Substitutions in a minibinder against outer membrane lipoprotein Blc

The target was the outer membrane lipoprotein Blc from Burkholderiales.

Target sequence: MKFFRRLPAKAPVAALLTGLALSTHGLLAQPAPLTPVPSVDLNRYLGTWYQVALYPNRFQAQCASDTAATYTPLPDNRLQVLNRCRQASGEVDQALGVARVTGPATLQVRFAPAWLSWLPFVWGDYWVIQLADDYRYAVVSEPRREYLWVLSRSPQLSAEDDQRIRAQLQAQGFDLERLKSHPQTQPLTP

Starting binder sequence: EEPMTDMQFAIFLESLTEAADDPEKIKKVFRKYSKTNAEKFLERFPNMMDSFAEAVEENGDVTDEMVEGFLDLMKKFYVVAKEVKKENEQ

A model of the two together, with the target as the first chain:
């Protein structure tokens, strides 16, 4: 293992203190830890959710429209996860995975083969951070706020729900400029 | 470019596992969507191996075949990732 130390030369005490005062003001403004919703009724969470917005990511770059997730029950309090999307060509991509429950509103999802499921790094965190009382929308992220999906039972959100979700995302420490709408023009059926 | 999230890495590892029978397929996976995937895989590799070692110690149900199968995969991915990273630096 190699350590490089950044750094090195000692700054003079006065310069360090002056630079530290200016630097630490930014560091002291940390967002609160992300908190999932208190609970999710997994029976009410089953079925198809349409992705209506996301933080863009490399693994969905091929997904031009109509991204959807379908959750169906498996034994031992698990869910089958079917993620689908439509490419610009019109072709539908899909991925099949398994989710396991890790808390009242937290899951982990695996797409790797089952014989690798004993390894912790094949599991990605899935935290429900917003959920409408009637389950018409859900917002999913993970502890570092680097992954964000806005999911809806309908292919379109109402303007009221969109505004509500965005206001809460801002309060939860998310950068709304990164949040991009995702088109639902030919919604995929189960 | 931004670091892979844990979810992105899990999906990426699945893609590598599907390609594991052919070094050229593994290379295509490392090049898909981003030219830095091989570098990012190599950056996560030490922590992944530490997590693997902990999982082996903590899970009494892990068989020798499961350990050997994983190590065979990691050897294949590591070799190809190093090749792709080197090619990207030329």
């Amino acid at each position: 293992m190699k350590f490089f130390r950044r750094l090195p030369a000692k700054a003079p005490v006065a310069a360090l203190l002056t630079g530290l005062a200016l630097s630490t003001h930014g560091l002291l403004a940390q967002p609160a830890p992300l908190t999932p919703v208190p609970s999710v009724d997994l029976n009410r969470y089953l079925g198809t959710w349409y992705q209506v917005a996301l933080y863009p990511n490399r693994f969905q770059a091929q997904c031009a429209s109509d991204t959807a997730a379908t959750y169906t029950p498996l034994p031992d309090n698990r869910l089958q996860v079917l993620n689908r999307c439509r490419q610009a060509s019109g072709e539908v991509d899909q991925a099949l995975g398994v989710a396991r429950v890790t808390g009242p509103a937290t899951l982990q999802v695996r797409f790797a083969p089952a014989w690798l499921s004993w390894l912790p790094f094949v599991w990605g965190d899935y935290w429900v951070i917003q959920l409408a009382d009637d389950y018409r929308y859900a917002v999913v992220s993970e502890p570092r706020r680097e992954y964000l999906w806005v999911l809806s039972r309908s292919p379109q959100l109402s303007a009221e729900d969109d505004q509500r979700i965005r206001a809460q995302l801002q309060a939860q420490g998310f950068d709304l400029e990164r949040l991009k709408s995702h088109p639902q023009t030919q919604p995929l059926t189960p | 470019e931004e670091p892979m999230t844990d979810m992105q890495f899990a999906i990426f590892l699945e893609s590598l596992t599907e390609a594991a029978d052919d070094p050229e397929k593994i290379k295509k996976v490392f090049r898909k969507y981003s030219k830095t995937n091989a570098e990012k895989f190599l950056e996560r590799f030490p922590n992944m191996m530490d997590s693997f070692a902990e999982a082996v110690e903590e899970n009494g149900d892990v068989t020798d075949e499961m350990v050997e199968g994983f190590l065979d995969l990691m050897k294949k991915f590591y070799v190809v990732a190093k090749e792709v990273k080197k090619e990207n630096e030329q």

Nothing was measured in the laboratory, and all structures and effects described here were computational predictions.

The first step, M7V, ranked far worse than the starting design, which served as the reference until a variant outranked it. Binder Met7, in helix 1, had lain against target Val109, Gly124 and Tyr147, whereas the variant could not be placed reliably. A short, branched valine probably lacked the reach to fill this site.

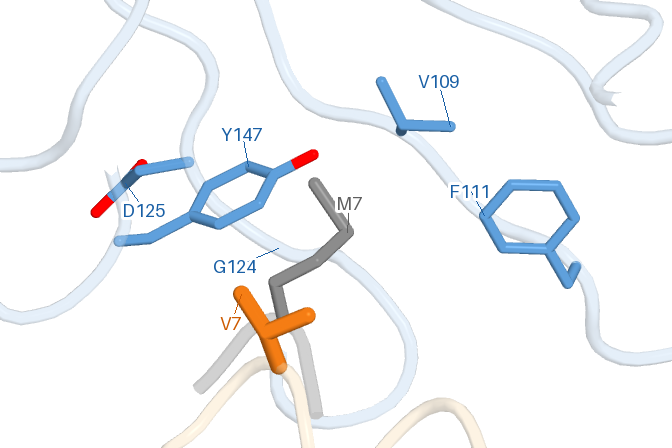
M7V with target Val109, Gly124 and Tyr147, showing the old side chain in gray, the new one in orange and target residues in blue. Throughout, dashed lines are the polar contacts of just the one model drawn; some don't hold up in repeat predictions, and the text doesn't count them.

Y33Q was predicted to be strongly deleterious. Tyr33, in a binder loop, had rested on target Arg58 and Gln62. With glutamine there, no dependable complex emerged, so the cause remained uncertain.

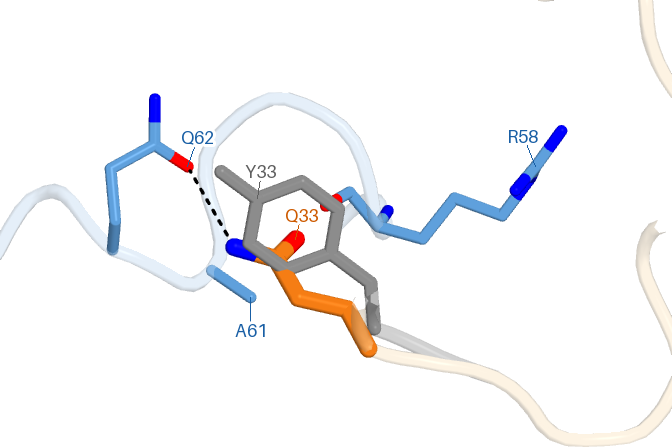
Y33Q beside target Arg58, Ala61 and Gln62.

At the binder's N-terminus, E1M was predicted to weaken binding greatly. Glu1 had formed a salt bridge with target Arg58, which uncharged methionine could not supply. That loss may explain why the variant had no well-defined position on the target.

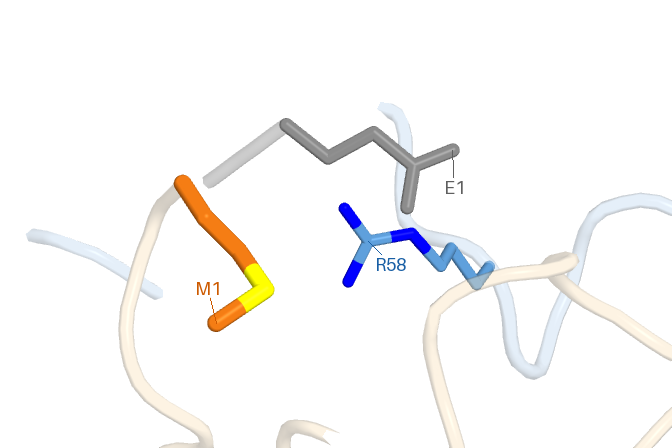
E1M with target Arg58.

The helix 1 pair F9K/T17Y also ranked far below the reference. Binder Phe9 had grazed target Phe121, and Thr17 had contacted target Pro113. The variant's placement was unreliable. A charge near a nonpolar surface or crowding by the larger tyrosine could have been responsible.

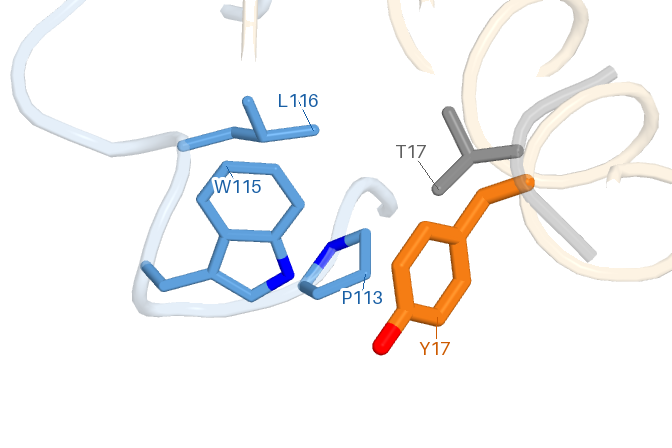
T17Y near target Pro113, Trp115 and Leu116.

F12V/E14L was computed to be highly unfavorable. In helix 1, Phe12 had met target Phe59, while Glu14 lay against target Phe111 and Ala112. No trustworthy arrangement was obtained for the variant, and the effects of its two changes could not be separated.

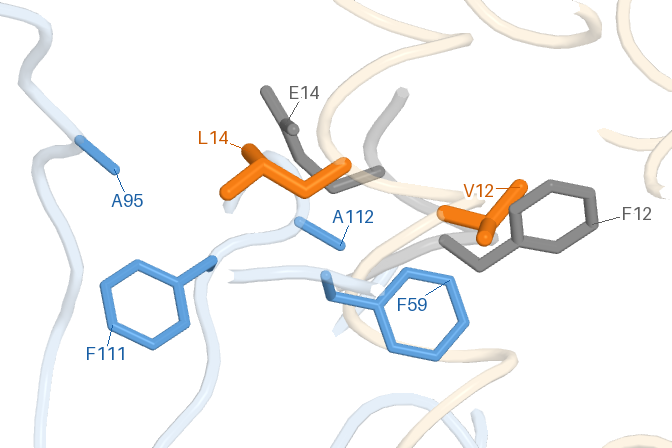
F12V/E14L with target Phe59, Phe111 and Ala112.

A large drop in rank followed P3N/F70W. Binder Pro3, in the N-terminal loop, had only brushed target Glu146, but Phe70 in helix 4 had nestled among target Leu116, Leu119 and Phe121. The new contacts could not be assigned. Tryptophan may have been too bulky, although losing the rigid proline could also have mattered.

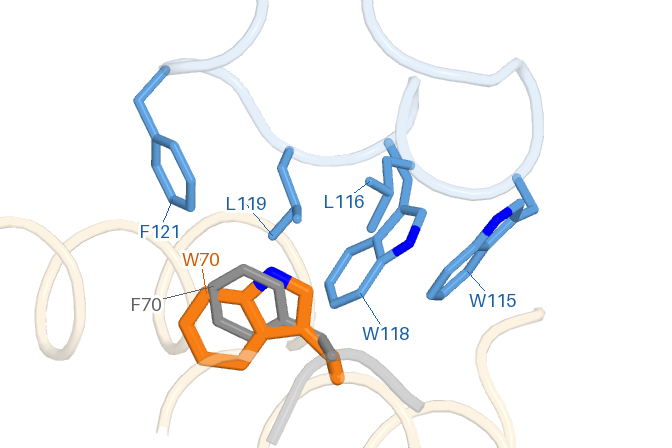
F70W among target Leu116, Leu119 and Phe121.

Q8M was predicted to strengthen binding and became the reference. Gln8 in helix 1 had contacted target Phe59, and methionine kept that contact while also reaching target Asn57. Its flexible, nonpolar side chain probably suited the aromatic ring better than a polar amide did.

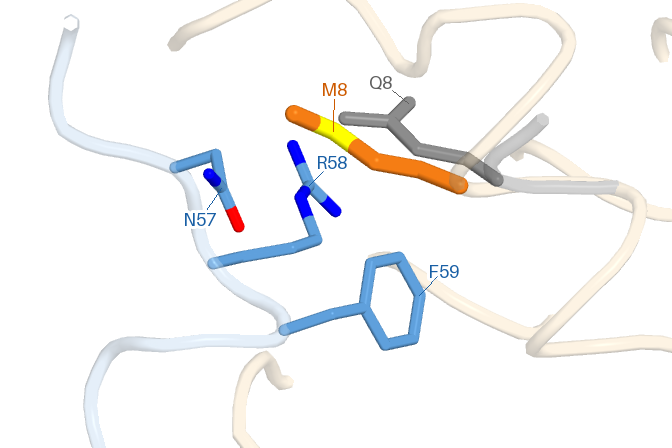
Q8M beside target Asn57, Arg58 and Phe59.

Added to that design, E14A ranked far better and was carried forward. Alanine touched the same target residues as glutamate, Phe111 and Ala112. Elsewhere, binder Met4 and Ser34 gained contact with target Arg58, and binder Phe52 with target Phe121. Removing bulk and charge from a nonpolar patch may have let helix 1 settle more closely. A preference for small size would also fit the earlier result with leucine, though F12V had accompanied that change.

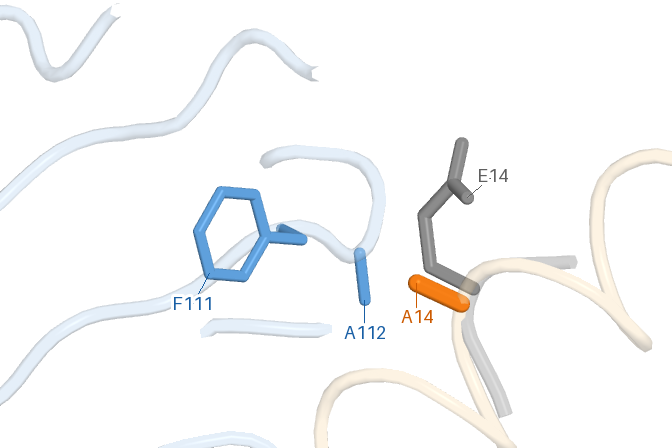
E14A against target Phe111 and Ala112.

F52A was predicted to be neutral and was not kept. Phe52 in helix 3 had spanned target Trp118, Leu119 and Phe121, of which alanine retained only Trp118. Binder Phe70 gained a contact with that tryptophan, perhaps offsetting the missing ring.

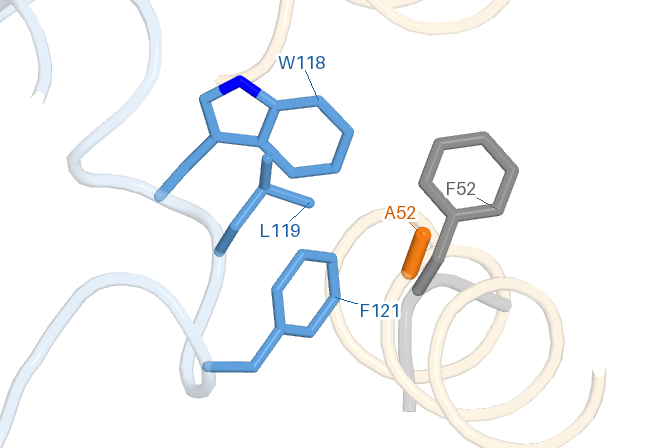
F52A with target Trp118, Leu119 and Phe121.

The next step, F12L/Y33G, was computed to be favorable, and both changes entered the reference. Binder Leu12 preserved the contact with target Phe59. Tyr33 had by then covered target Arg58, Phe59 and Gln62, whereas glycine merely skimmed Arg58 and Ala61, and binder Met8 now reached Arg58. Glycine may have allowed a loop adjustment that glutamine had not. However, the backgrounds differed, and neither change could be credited alone.

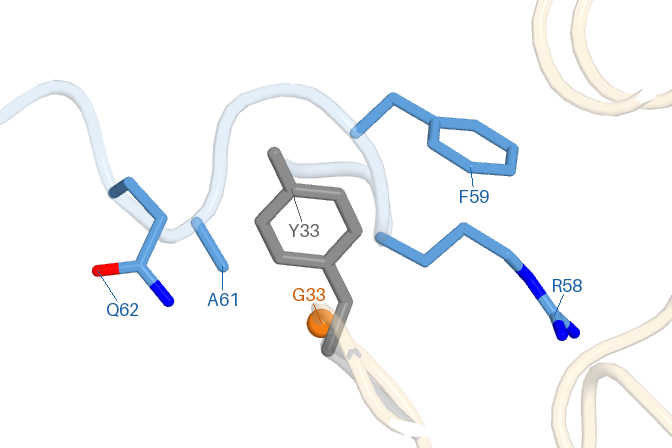
Y33G near target Arg58, Phe59, Ala61 and Gln62.

F9E ranked worse than this reference. Both side chains made only marginal contact with target Phe121, and binder Glu2 even gained a salt bridge to target Arg58, so the contacts did not explain the result. Together with the earlier lysine variant, it suggested that charge was poorly tolerated at binder position 9.

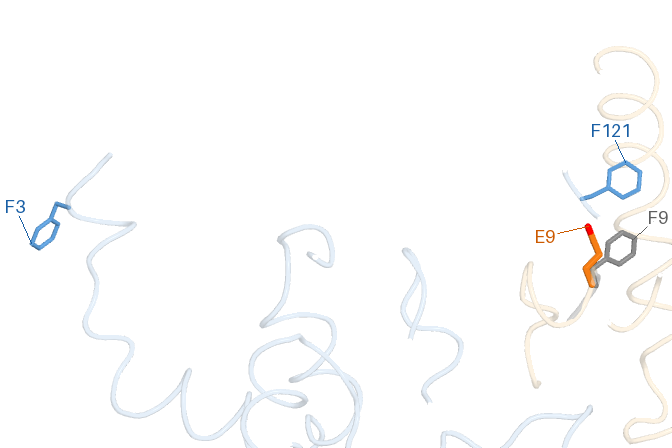
F9E with target Phe3 and Phe121.

I11K/L12V was predicted to weaken binding sharply. Binder Lys11 still lay against target Phe59 and Phe111, and Val12 against Phe59, but binder Glu2 and Met4 lost contacts with target Arg58. Placing a charge between aromatic rings was plausibly costly. Valine, a poor helix former, may also have contributed, as both variants carrying it at position 12 fared badly.

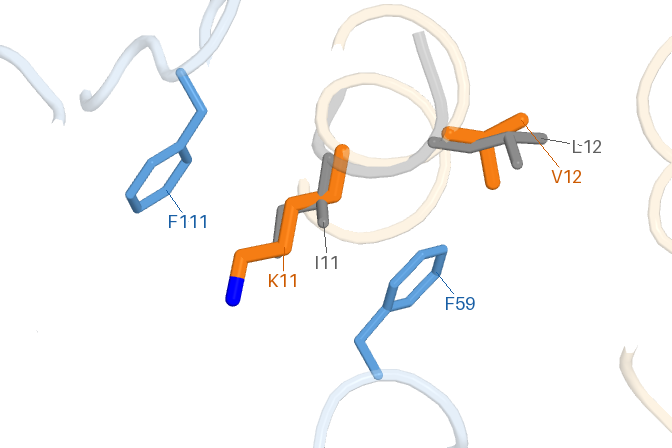
I11K/L12V against target Phe59 and Phe111.

In helix 3, R44Y/E54D was computed to be very unfavorable. Binder Arg44 had sat near the like-charged target Arg144, but Tyr44 found no stable partner, and position 54 had none before or after. Binder Glu2 lost its hydrogen bonds to target Arg58, while binder Lys40 brought a positive charge near that arginine. The penalty therefore appeared indirect and could not be assigned to either change.

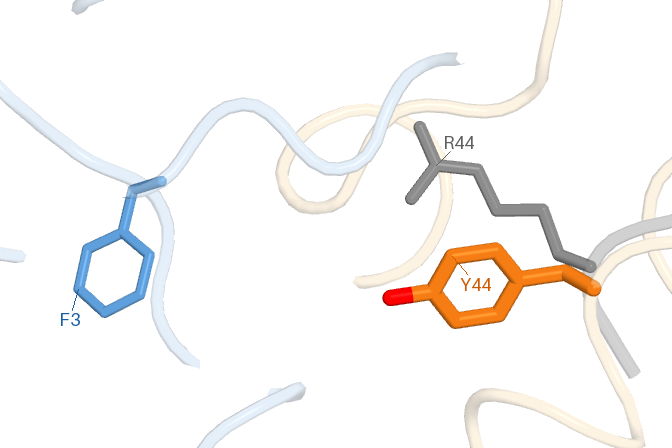
R44Y with target Phe3.

T17V left the ranking essentially unchanged and was set aside. Valine, similar in shape to threonine, kept the contacts with target Pro113 and Leu116, which suggested that the binder's hydroxyl group added little there.

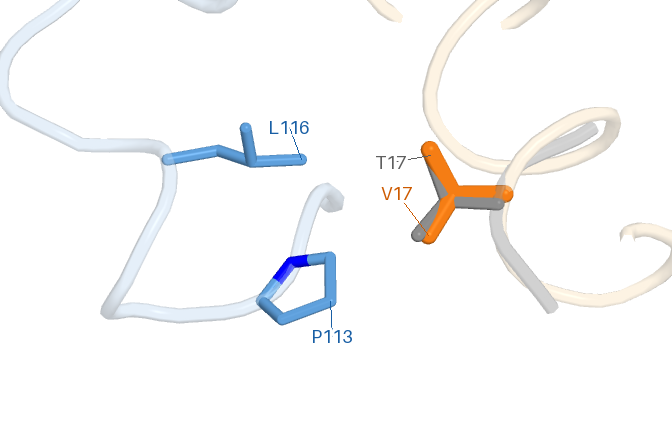
T17V beside target Pro113 and Leu116.

E2V/L12H was predicted to be deleterious. Glu2 in the binder's N-terminal loop had lain along target Arg58 and hydrogen-bonded with it, whereas valine made no lasting contact. Binder His12 stayed on target Phe59, but Met4 and Met8 left target Arg58. New hydrogen bonds from binder Thr5 and Asp6 to target Asp125 and Tyr147, respectively, apparently did not compensate. Either the detached loop or the more polar histidine could have been the cause.

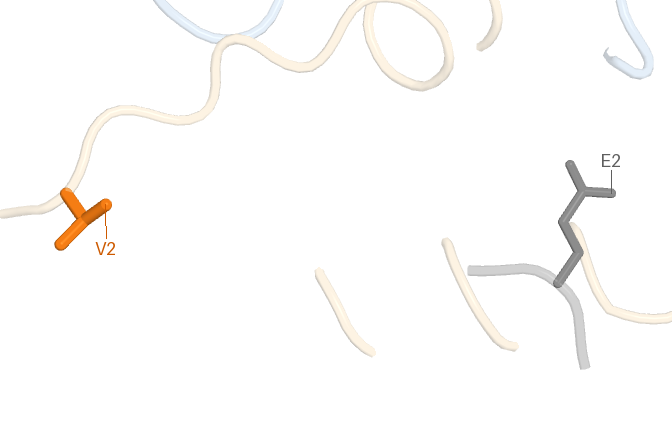
E2V, with no target residue close enough to be drawn.

N59Y ranked about level with the reference and was not adopted. Asn59, in a binder loop, had scarcely reached target Trp118, and tyrosine made fuller contact. Binder Phe52 and Phe70, however, lost target Leu119 and Leu116, respectively, so nonpolar packing seemed to have been redistributed without net gain.

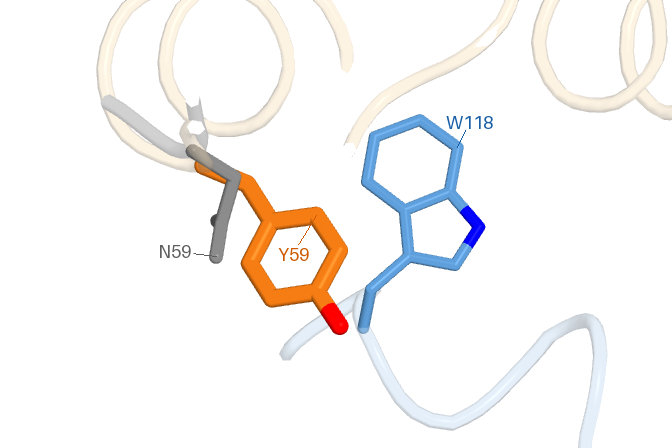
N59Y next to target Trp118.

A10R was computed to be unfavorable. Ala10 in helix 1 had touched only target Val122, while arginine also reached Phe121, Trp123 and Gly124. At the same time, binder Glu2 and Met4 lost packing against target Arg58, although Glu2 gained a salt bridge to it, and binder Asp6 approached the like-charged target Glu146. The long side chain may have pushed the helix out of position.

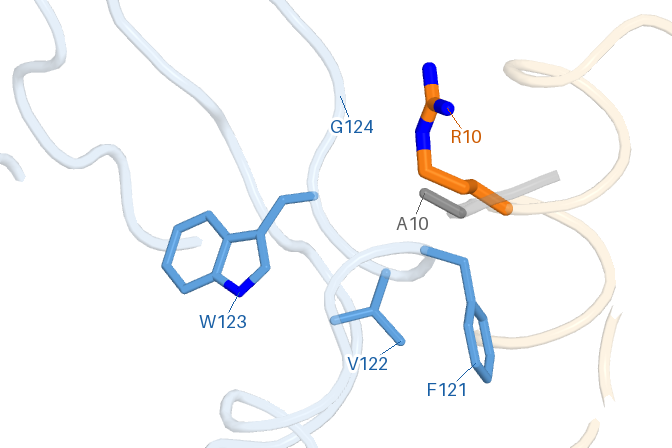
A10R with target Phe121, Val122, Trp123 and Gly124.

M8Q/A10L ranked far worse than the reference. Restoring glutamine at binder position 8 kept the contact with target Phe59 but gave up Asn57 and Arg58. Binder Leu10 reached target Trp123 as well as Val122, while Glu2 lost its hydrogen bonds to target Arg58. The reversion undid a change predicted to be beneficial, and extra bulk at position 10 may have added to the cost.

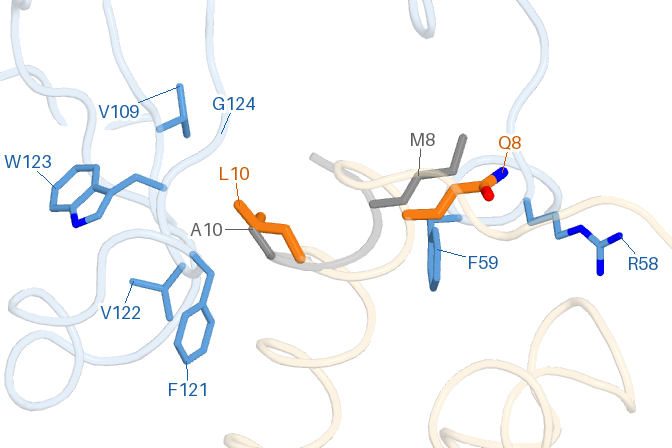
M8Q/A10L with target Arg58, Phe59, Val122 and Trp123.

The best design overall carried Q8M/F12L/E14A/Y33G. It ranked far better than the start, and its interface was predicted with confidence.

Final binder sequence: EEPMTDMMFAILLASLTEAADDPEKIKKVFRKGSKTNAEKFLERFPNMMDSFAEAVEENGDVTDEMVEGFLDLMKKFYVVAKEVKKENEQ

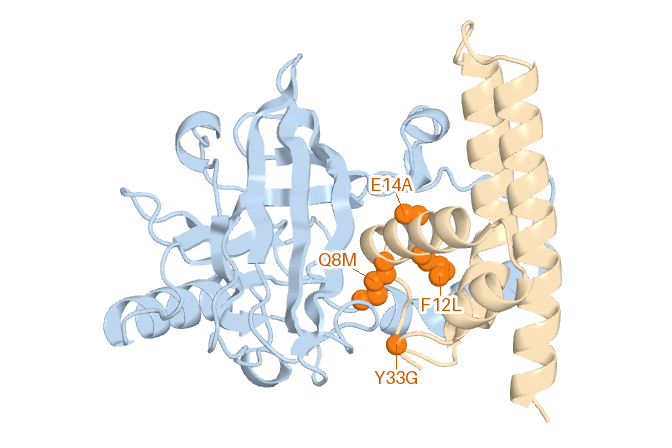
The whole final complex, with the target in pale blue, the binder in pale orange and the side chains that differ from the start as orange spheres.

Taken together, the predictions favored a binder whose helix 1 presented a mostly nonpolar face with closely matched side-chain sizes. Long, flexible methionines suited position 7, against target Gly124 and Tyr147, and position 8, against target Asn57 to Phe59. Binder Ile11 and Leu12 covered target Phe59, while alanine was preferred at position 10, facing target Val122, and at position 14, facing target Phe111 and Ala112. Threonine and valine served equally at position 17. Glycine at position 33 was supported only in combination with Leu12.

Target Arg58 appeared to be a central anchor, engaged in the best design by binder Glu2, Met4, Met8, Ser34, Thr36 and Asn37, and the predictions also favored keeping Glu1. A second nonpolar surface, including binder Met48, Phe52, Phe70 and Leu73, covered the target stretch from Trp115 to Phe121, although the ring at position 52 was dispensable. Lower-ranking variants tended to shorten Met7, enlarge Ala10 or Phe70, put charge at binder positions 9 or 11, or loosen the hold on target Arg58, though several of these liabilities were seen only in paired changes.